The target is a bacterial ribonuclease H, an enzyme that cleaves the RNA strand of RNA–DNA hybrids. The site runs from an acidic pocket, across a polar stretch, to an aromatic patch bordered by charged side chains.

Target sequence: MLVFTDGGSIDNPGPGGYGAVILKGDDRIEISGGFRRTTNNRMELMGCIAALSRIEPPGQRVLVRTDSRYVVDGITKGWAARWRRNGWMRNAEEPAENSDLWEKLLDLVERHDVRFEWIRGHAGHAENERCDALARAEAAKRNLPPDPGYEEKRGQRPHRP

The starting design is a 63-residue minibinder: MKVRDMTTEQIVAYMDKVDDDDEIFDFISELIGEAEENPEKGRLLALGVKTNPLIRKAYESLQ

The binder's N-terminal loop reaches the target's acidic Asp6, Glu44 and Asp67. Its second helix crosses target Asn41, Tyr70, Trp79 and Trp83, and its fourth helix ends near target Arg82 and Arg90. All structures here are models, and every binding outcome is predicted from them, not measured. Each trial alters the best design so far and is compared with it, and substitutions are carried forward only where stated.

The first trial, Ser61Asp, is predicted to strengthen binding. In the binder's fourth helix, Ser61 rests against target Arg90 and makes a backbone hydrogen bond to target Arg82. Aspartate keeps both and adds a salt bridge to Arg90 and a hydrogen bond to target Asn91. These gains apparently outweigh the like charge of nearby target Glu94. Asp61 is carried forward.

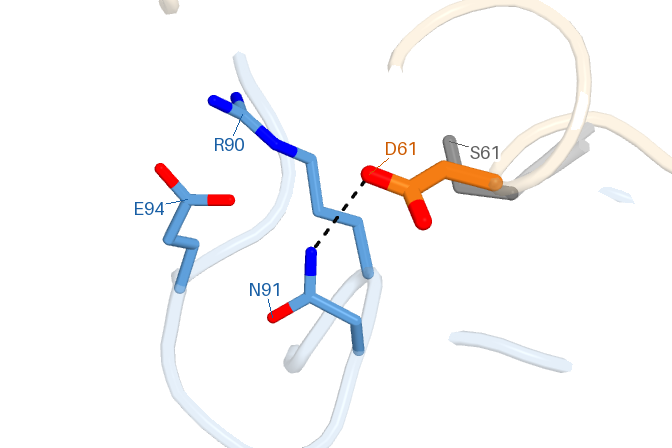
Ser61Asp beside target Arg90, Asn91 and Glu94, with the old side chain in gray, the new one in orange and target residues in blue. Dashes in these pictures mark polar contacts in a single prediction; only those that persist from model to model count as bonds in the text.

With Gly33Tyr, computed binding goes down sharply. Gly33, in the binder's second helix, comes close enough for its backbone to hydrogen-bond to target Arg69. The variant cannot be placed reliably on the target, so its contacts are unknown, but a large ring probably has no room where the helix approaches so closely.

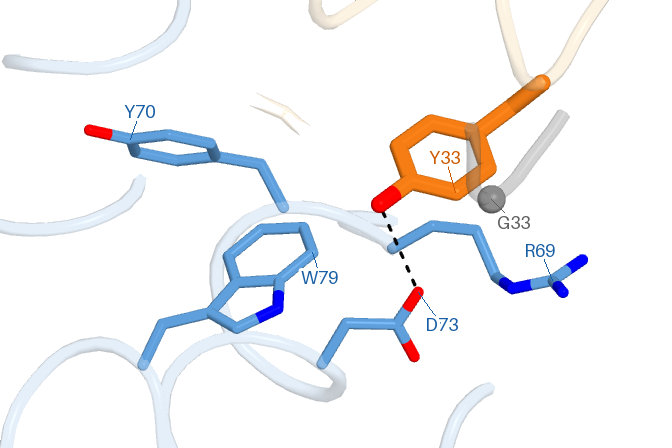
Gly33Tyr with target Arg69, Tyr70, Asp73 and Trp79.

Asp22Ser leaves predicted binding essentially unchanged. Near the start of the second helix, Asp22 forms salt bridges with target Arg90 and Arg157 but sits close to the like charge of target Glu97. Serine gives up those bridges and hydrogen-bonds to Glu97, while binder Asp21 picks up a bridge to Arg90. The losses and gains seem to cancel.

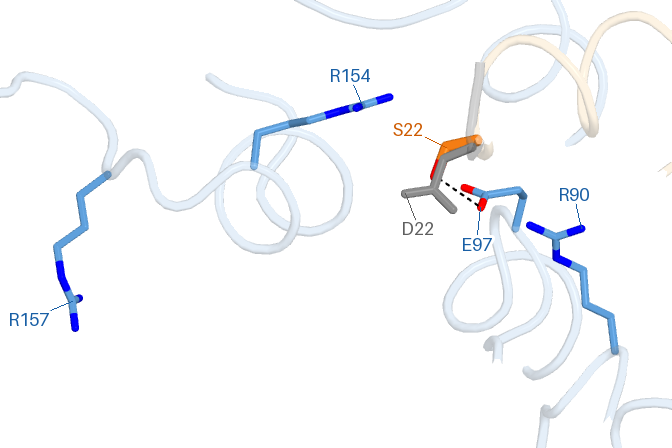
Asp22Ser among target Arg90, Glu97, Arg154 and Arg157.

Asp21Tyr is strongly disfavored by the calculation. Binder Asp21 lies near the negative charge of target Glu94, and tyrosine removes that pairing and settles against Glu94 and target Arg90. Binder Ser29 gains contact with target Trp79, but binder Asp61 loses its contact and salt bridge with Arg90. The ring plausibly costs more by disturbing this bridge than it earns by packing.

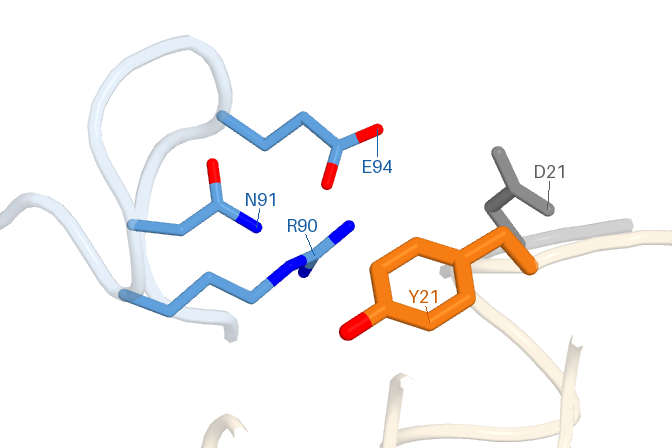
Asp21Tyr near target Arg90, Asn91 and Glu94.

Phe25Tyr + Ile32Leu + Glu36Asp + Leu62Met is predicted to weaken binding greatly. Beforehand, binder Phe25 nestles against target Trp83, Arg90 and Glu97, Ile32 against target Trp79, and Leu62 against both tryptophans. Binder Glu36 bridges to target Arg69 and Lys77. Each substitution is conservative, yet together they leave no dependable model of the complex. Side-chain shape and reach may matter here, though no single change can be blamed.

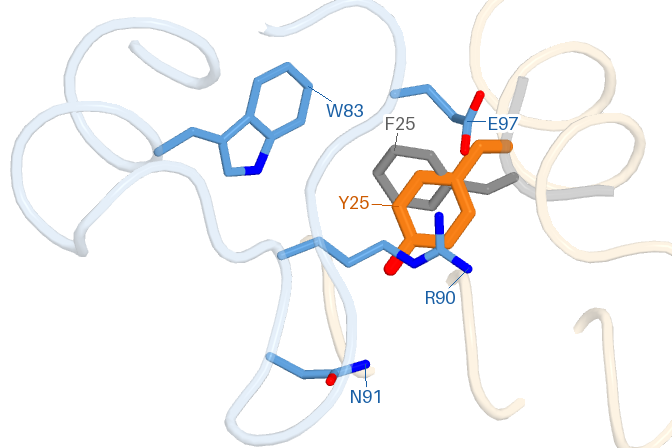
Phe25Tyr, with the variant laid onto the earlier design's pose, by target Trp83, Arg90, Asn91 and Glu97.

For Asp26Asn, predicted binding is much reduced. Asp26, in the second helix, hydrogen-bonds to target Asn41 and Asn98. Asparagine loses these bonds and lies against target Glu97, while binder Glu30 comes into contact with Asn41. The substitution removes a charge and turns an acceptor oxygen into a donor group, which suggests that the target's asparagines need the carboxylate and not just a polar group of that size.

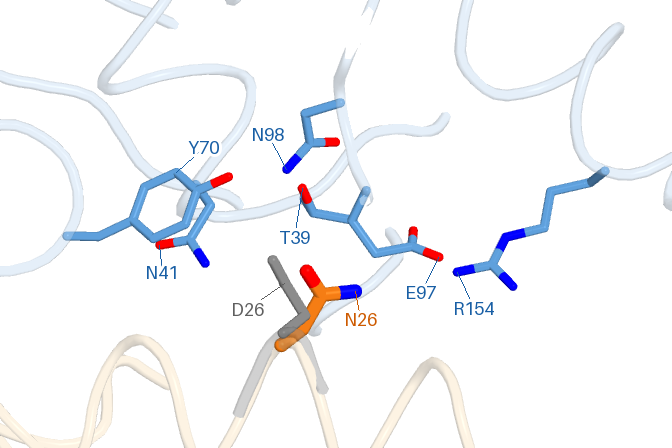
Asp26Asn with target Asn41, Tyr70, Glu97 and Asn98.

Asp61Thr is computed to be highly unfavorable. Threonine keeps the backbone bond to target Arg82 and still touches target Arg90, but the salt bridge to Arg90 and the hydrogen bond to target Asn91 disappear. Its contacts resemble those of the original serine, suggesting that a hydroxyl cannot do the carboxylate's work.

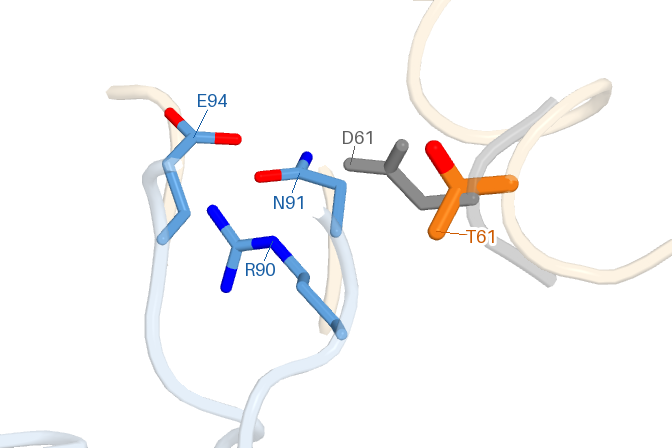
Asp61Thr beside target Arg90, Asn91 and Glu94.

Met1Glu + Phe25Tyr + Ser29Thr + Leu62Met sends computed binding far down. Before the change, binder Met1 bonds to target Asn40 through its backbone, Ser29 sits against target Tyr70, and Phe25 and Leu62 cover the tryptophan patch. The variant's placement is too uncertain to read contacts from. Phe25Tyr and Leu62Met also appear in the earlier combination, which casts suspicion on them without isolating either.

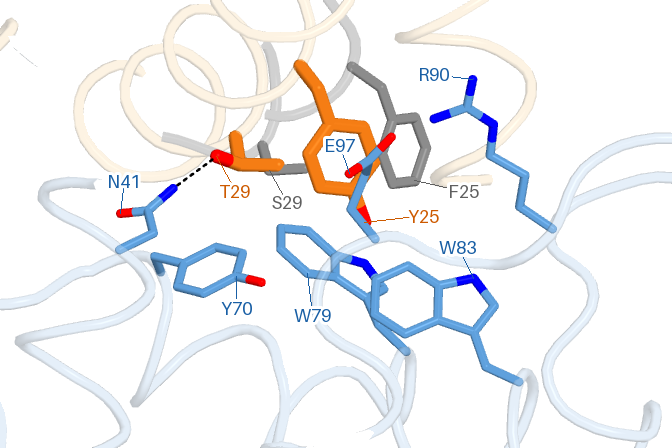
Phe25Tyr and Ser29Thr with target Tyr70, Trp79, Trp83, Arg90 and Glu97.

Lys57Arg makes no real difference to predicted binding. Lys57, in the binder's fourth helix, forms a salt bridge with target Glu94, and arginine keeps it while also reaching target Glu93. The added bridge brings no clear benefit, perhaps because water competes well for such charges on a surface loop.

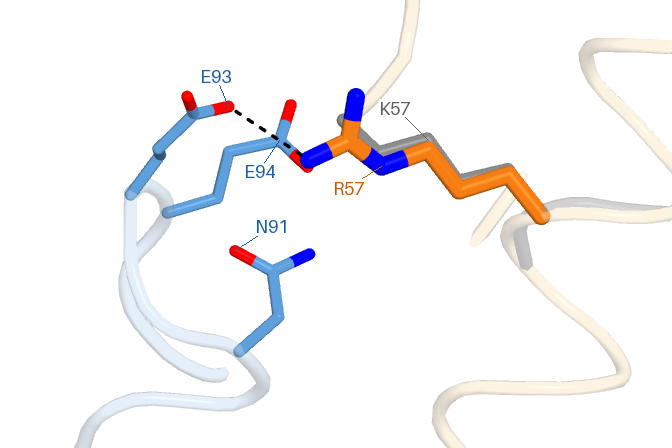
Lys57Arg near target Asn91, Glu93 and Glu94.

The calculation heavily disfavors Ile32Glu. In the second helix, Ile32 lies against the ring of target Trp79. Glutamate abandons that contact for a salt bridge with target Lys77, which also brings it near the negative target Asp73. The backbone bond to target Arg82 shifts from binder Gln63 to Leu62. An ion pair next to a like charge seems a poor exchange for hydrophobic cover of the tryptophan.

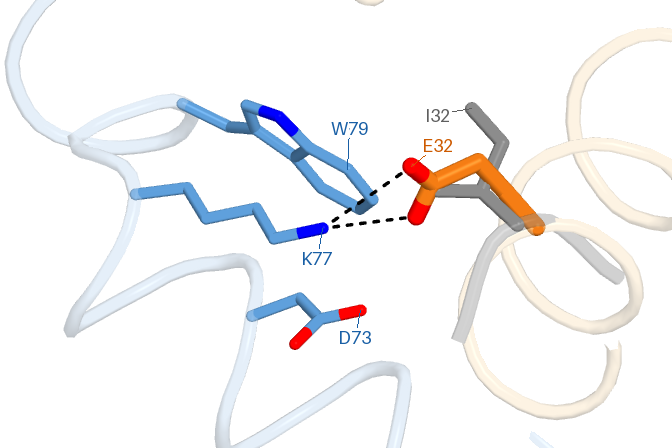
Ile32Glu with target Asp73, Lys77 and Trp79.

Under Asp21Leu, computed binding stays about level. Leucine removes the negative charge near target Glu94 and only grazes that residue and target Arg90, while binder Asp20 loses its salt bridge to target Arg154. Unlike tyrosine, leucine leaves the bridge from binder Asp61 to Arg90 intact, which may explain why it is tolerated.

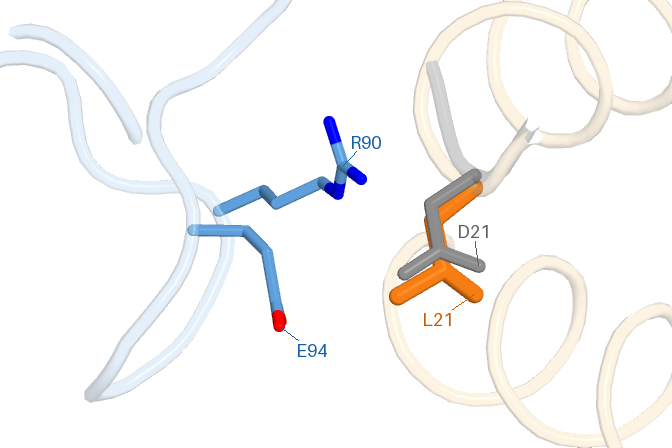
Asp21Leu beside target Arg90 and Glu94.

Asp61Asn is predicted to weaken binding by a wide margin. Asparagine retains the backbone bond to target Arg82 and touches target Asn91, but loses the hydrogen bond to Asn91 and the salt bridge to target Arg90. Farther off, binder Gly33 loses its bond to target Arg69 and binder Ser29 meets target Trp79. Since asparagine nearly matches aspartate in shape, the results with serine, threonine and asparagine all point to the carboxylate as what matters at position 61.

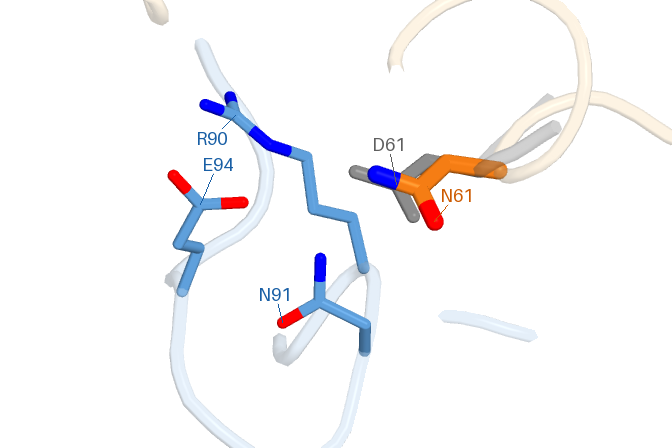
Asp61Asn with target Arg90, Asn91 and Glu94.

Lys2Arg is computed to be roughly neutral. From the binder's N-terminal loop, Lys2 bridges to target Asp6 and Glu44, touches target Asn40 and hydrogen-bonds to the backbone of target Gly7. Arginine keeps the bridges and the Asn40 contact, and trades the Gly7 bond for a salt bridge and a hydrogen bond to the backbone of target Asp67. Binder Asp61 loses some packing against target Arg90. The acidic pocket appears to accept either positive side chain.

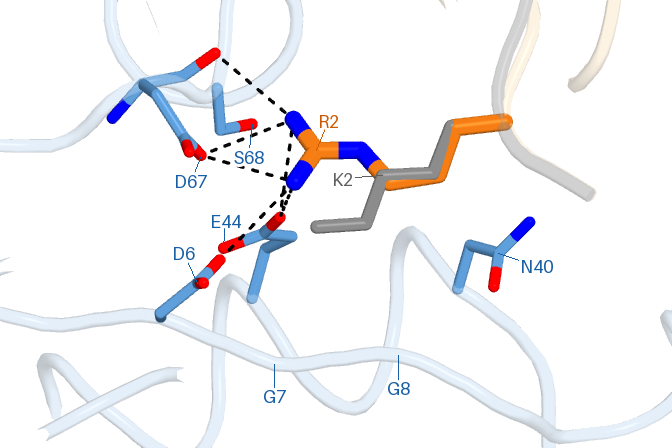
Lys2Arg among target Asp6, Gly7, Asn40, Glu44 and Asp67.

With Glu30Ala, predicted binding is improved. Glu30, midway along the second helix, only brushes target Asn41, and alanine makes similarly faint contact with target Asn41, Arg69 and Tyr70. Binder Gln63 loses its backbone bond to target Arg82. The contacts do not explain the gain, though it may help to remove a long, charged side chain that has no partner. Ala30 joins the best design so far.

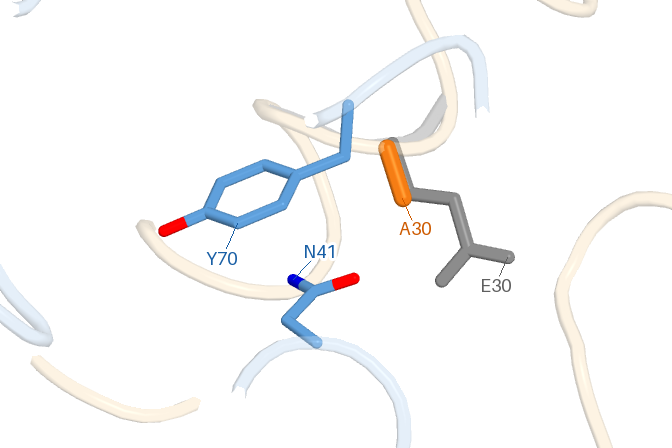
Glu30Ala near target Asn41 and Tyr70.

Ser29Met lowers computed binding steeply. Binder Ser29 fits against target Tyr70, and methionine extends to target Trp79 and Trp83 as well. New contacts also form from binder Asp26 to Tyr70 and from binder Glu34 to target Arg69. However, Asp26 loses its hydrogen bonds to target Asn41, and binder Phe25 parts from target Glu97. The larger side chain seems to shift the helix, gaining hydrophobic contact at the expense of a more valuable polar anchor.

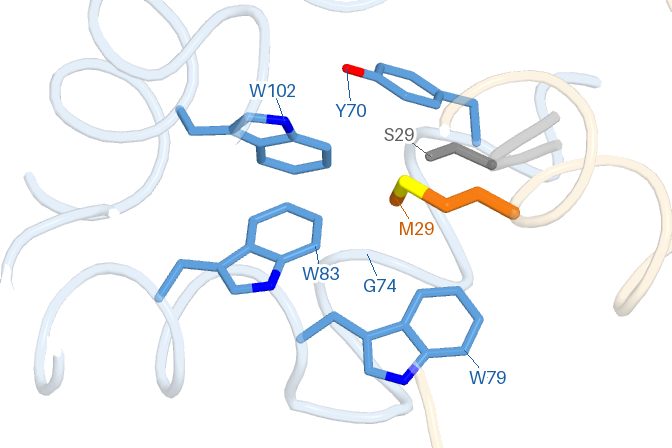
Ser29Met with target Tyr70, Trp79, Trp83 and Trp102.

Arg4Lys + Asp21Ser + Asp22Gly + Ala30Ser is favored by the calculation. Binder Lys4 keeps the arginine's salt bridge to target Asp67 and adds a hydrogen bond to target His122. Ser21 replaces a like-charge pairing with a hydrogen bond to target Glu94, and its backbone bonds to target Arg90. Gly22 gives up a bridge to Arg90 but takes a negative charge away from target Glu97. Ser30 hydrogen-bonds to target Asn41, while binder Gly33 loses a backbone bond to target Asp73. Less repulsion and new hydrogen bonds could both contribute, but the credit cannot be divided. All four substitutions are carried forward.

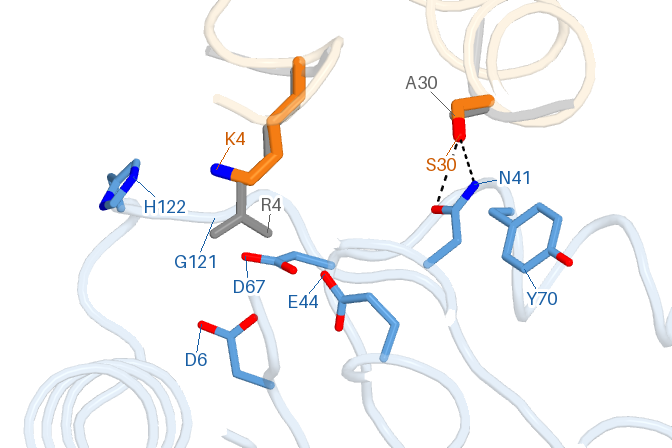
Arg4Lys and Ala30Ser with target Asn41, Asp67, Tyr70 and His122.

Lys2Glu is predicted to weaken binding. Glutamate still touches target Asn40, but it loses the bond to target Gly7 and faces target Asp6 and Glu44 with a like charge where lysine forms salt bridges. Binder Lys4 picks up a bridge to Asp6, perhaps softening the loss, and lets go of target His122. Together with the neutral arginine result, this suggests that the pocket prefers a positive charge.

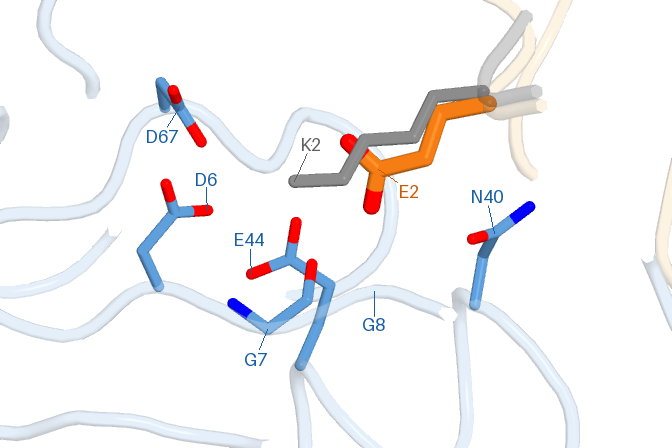
Lys2Glu among target Asp6, Gly7, Asn40, Glu44 and Asp67.

Glu23Asp + Glu36Asn + Glu37Arg + Gln63Met is computed to be very unfavorable, and the complex can no longer be modeled with confidence. Beforehand, binder Glu23 has no stable target contact and Gln63 only skims target Arg82. Binder Glu36 bridges to target Arg69 and Lys77, while Glu37 bridges to target Arg69 and Arg120 and lies against target Trp118. Neutralizing one acid and reversing the other beside this basic cluster is the likeliest cause, although neither change is tested alone.

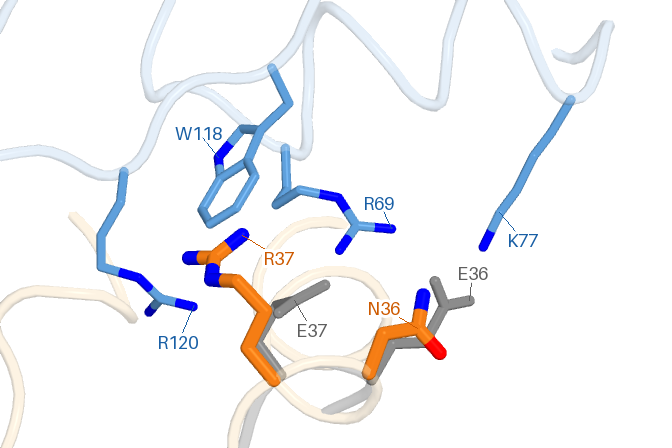
Glu37Arg and Glu36Asn, with the variant laid onto the earlier design's pose, by target Arg69, Lys77, Trp118 and Arg120.

The best design overall differs from the start by Arg4Lys + Asp21Ser + Asp22Gly + Glu30Ser + Ser61Asp. Its modeled interface is confident, and its predicted binding is far stronger than that of the starting design.

Final sequence: MKVKDMTTEQIVAYMDKVDDSGEIFDFISSLIGEAEENPEKGRLLALGVKTNPLIRKAYEDLQ

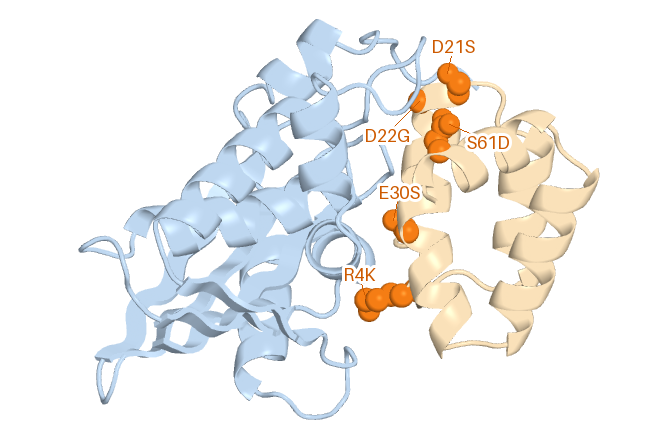
The whole final complex, with the target in pale blue, the binder in pale orange and the side chains that differ from the start as orange spheres.

Against this target, the predictions favor aspartate at binder position 61, facing target Arg90 and Asn91, and at position 26, facing target Asn41 and Asn98. Even asparagine is a poor stand-in at either. They favor lysine or arginine at binder position 2 for the acidic pocket, and hydrophobic Ile32 against target Trp79. Binder Phe25 and Leu62 on the tryptophans, Glu36 and Glu37 at the basic cluster, and a positive residue at position 4 beside target Asp67 also look worth keeping, though they are changed only in combinations.

Along the second helix, the predictions favor small side chains: serine at 29, glycine at 33, and alanine or serine at 30. Binder positions 21 and 22 can do without their acids, and position 57 accepts either lysine or arginine. The changes to avoid are bulk at 29 or 33, tyrosine at 21, a negative charge at 2 or 32, and any added contact that costs Asp26 or Asp61 its partners.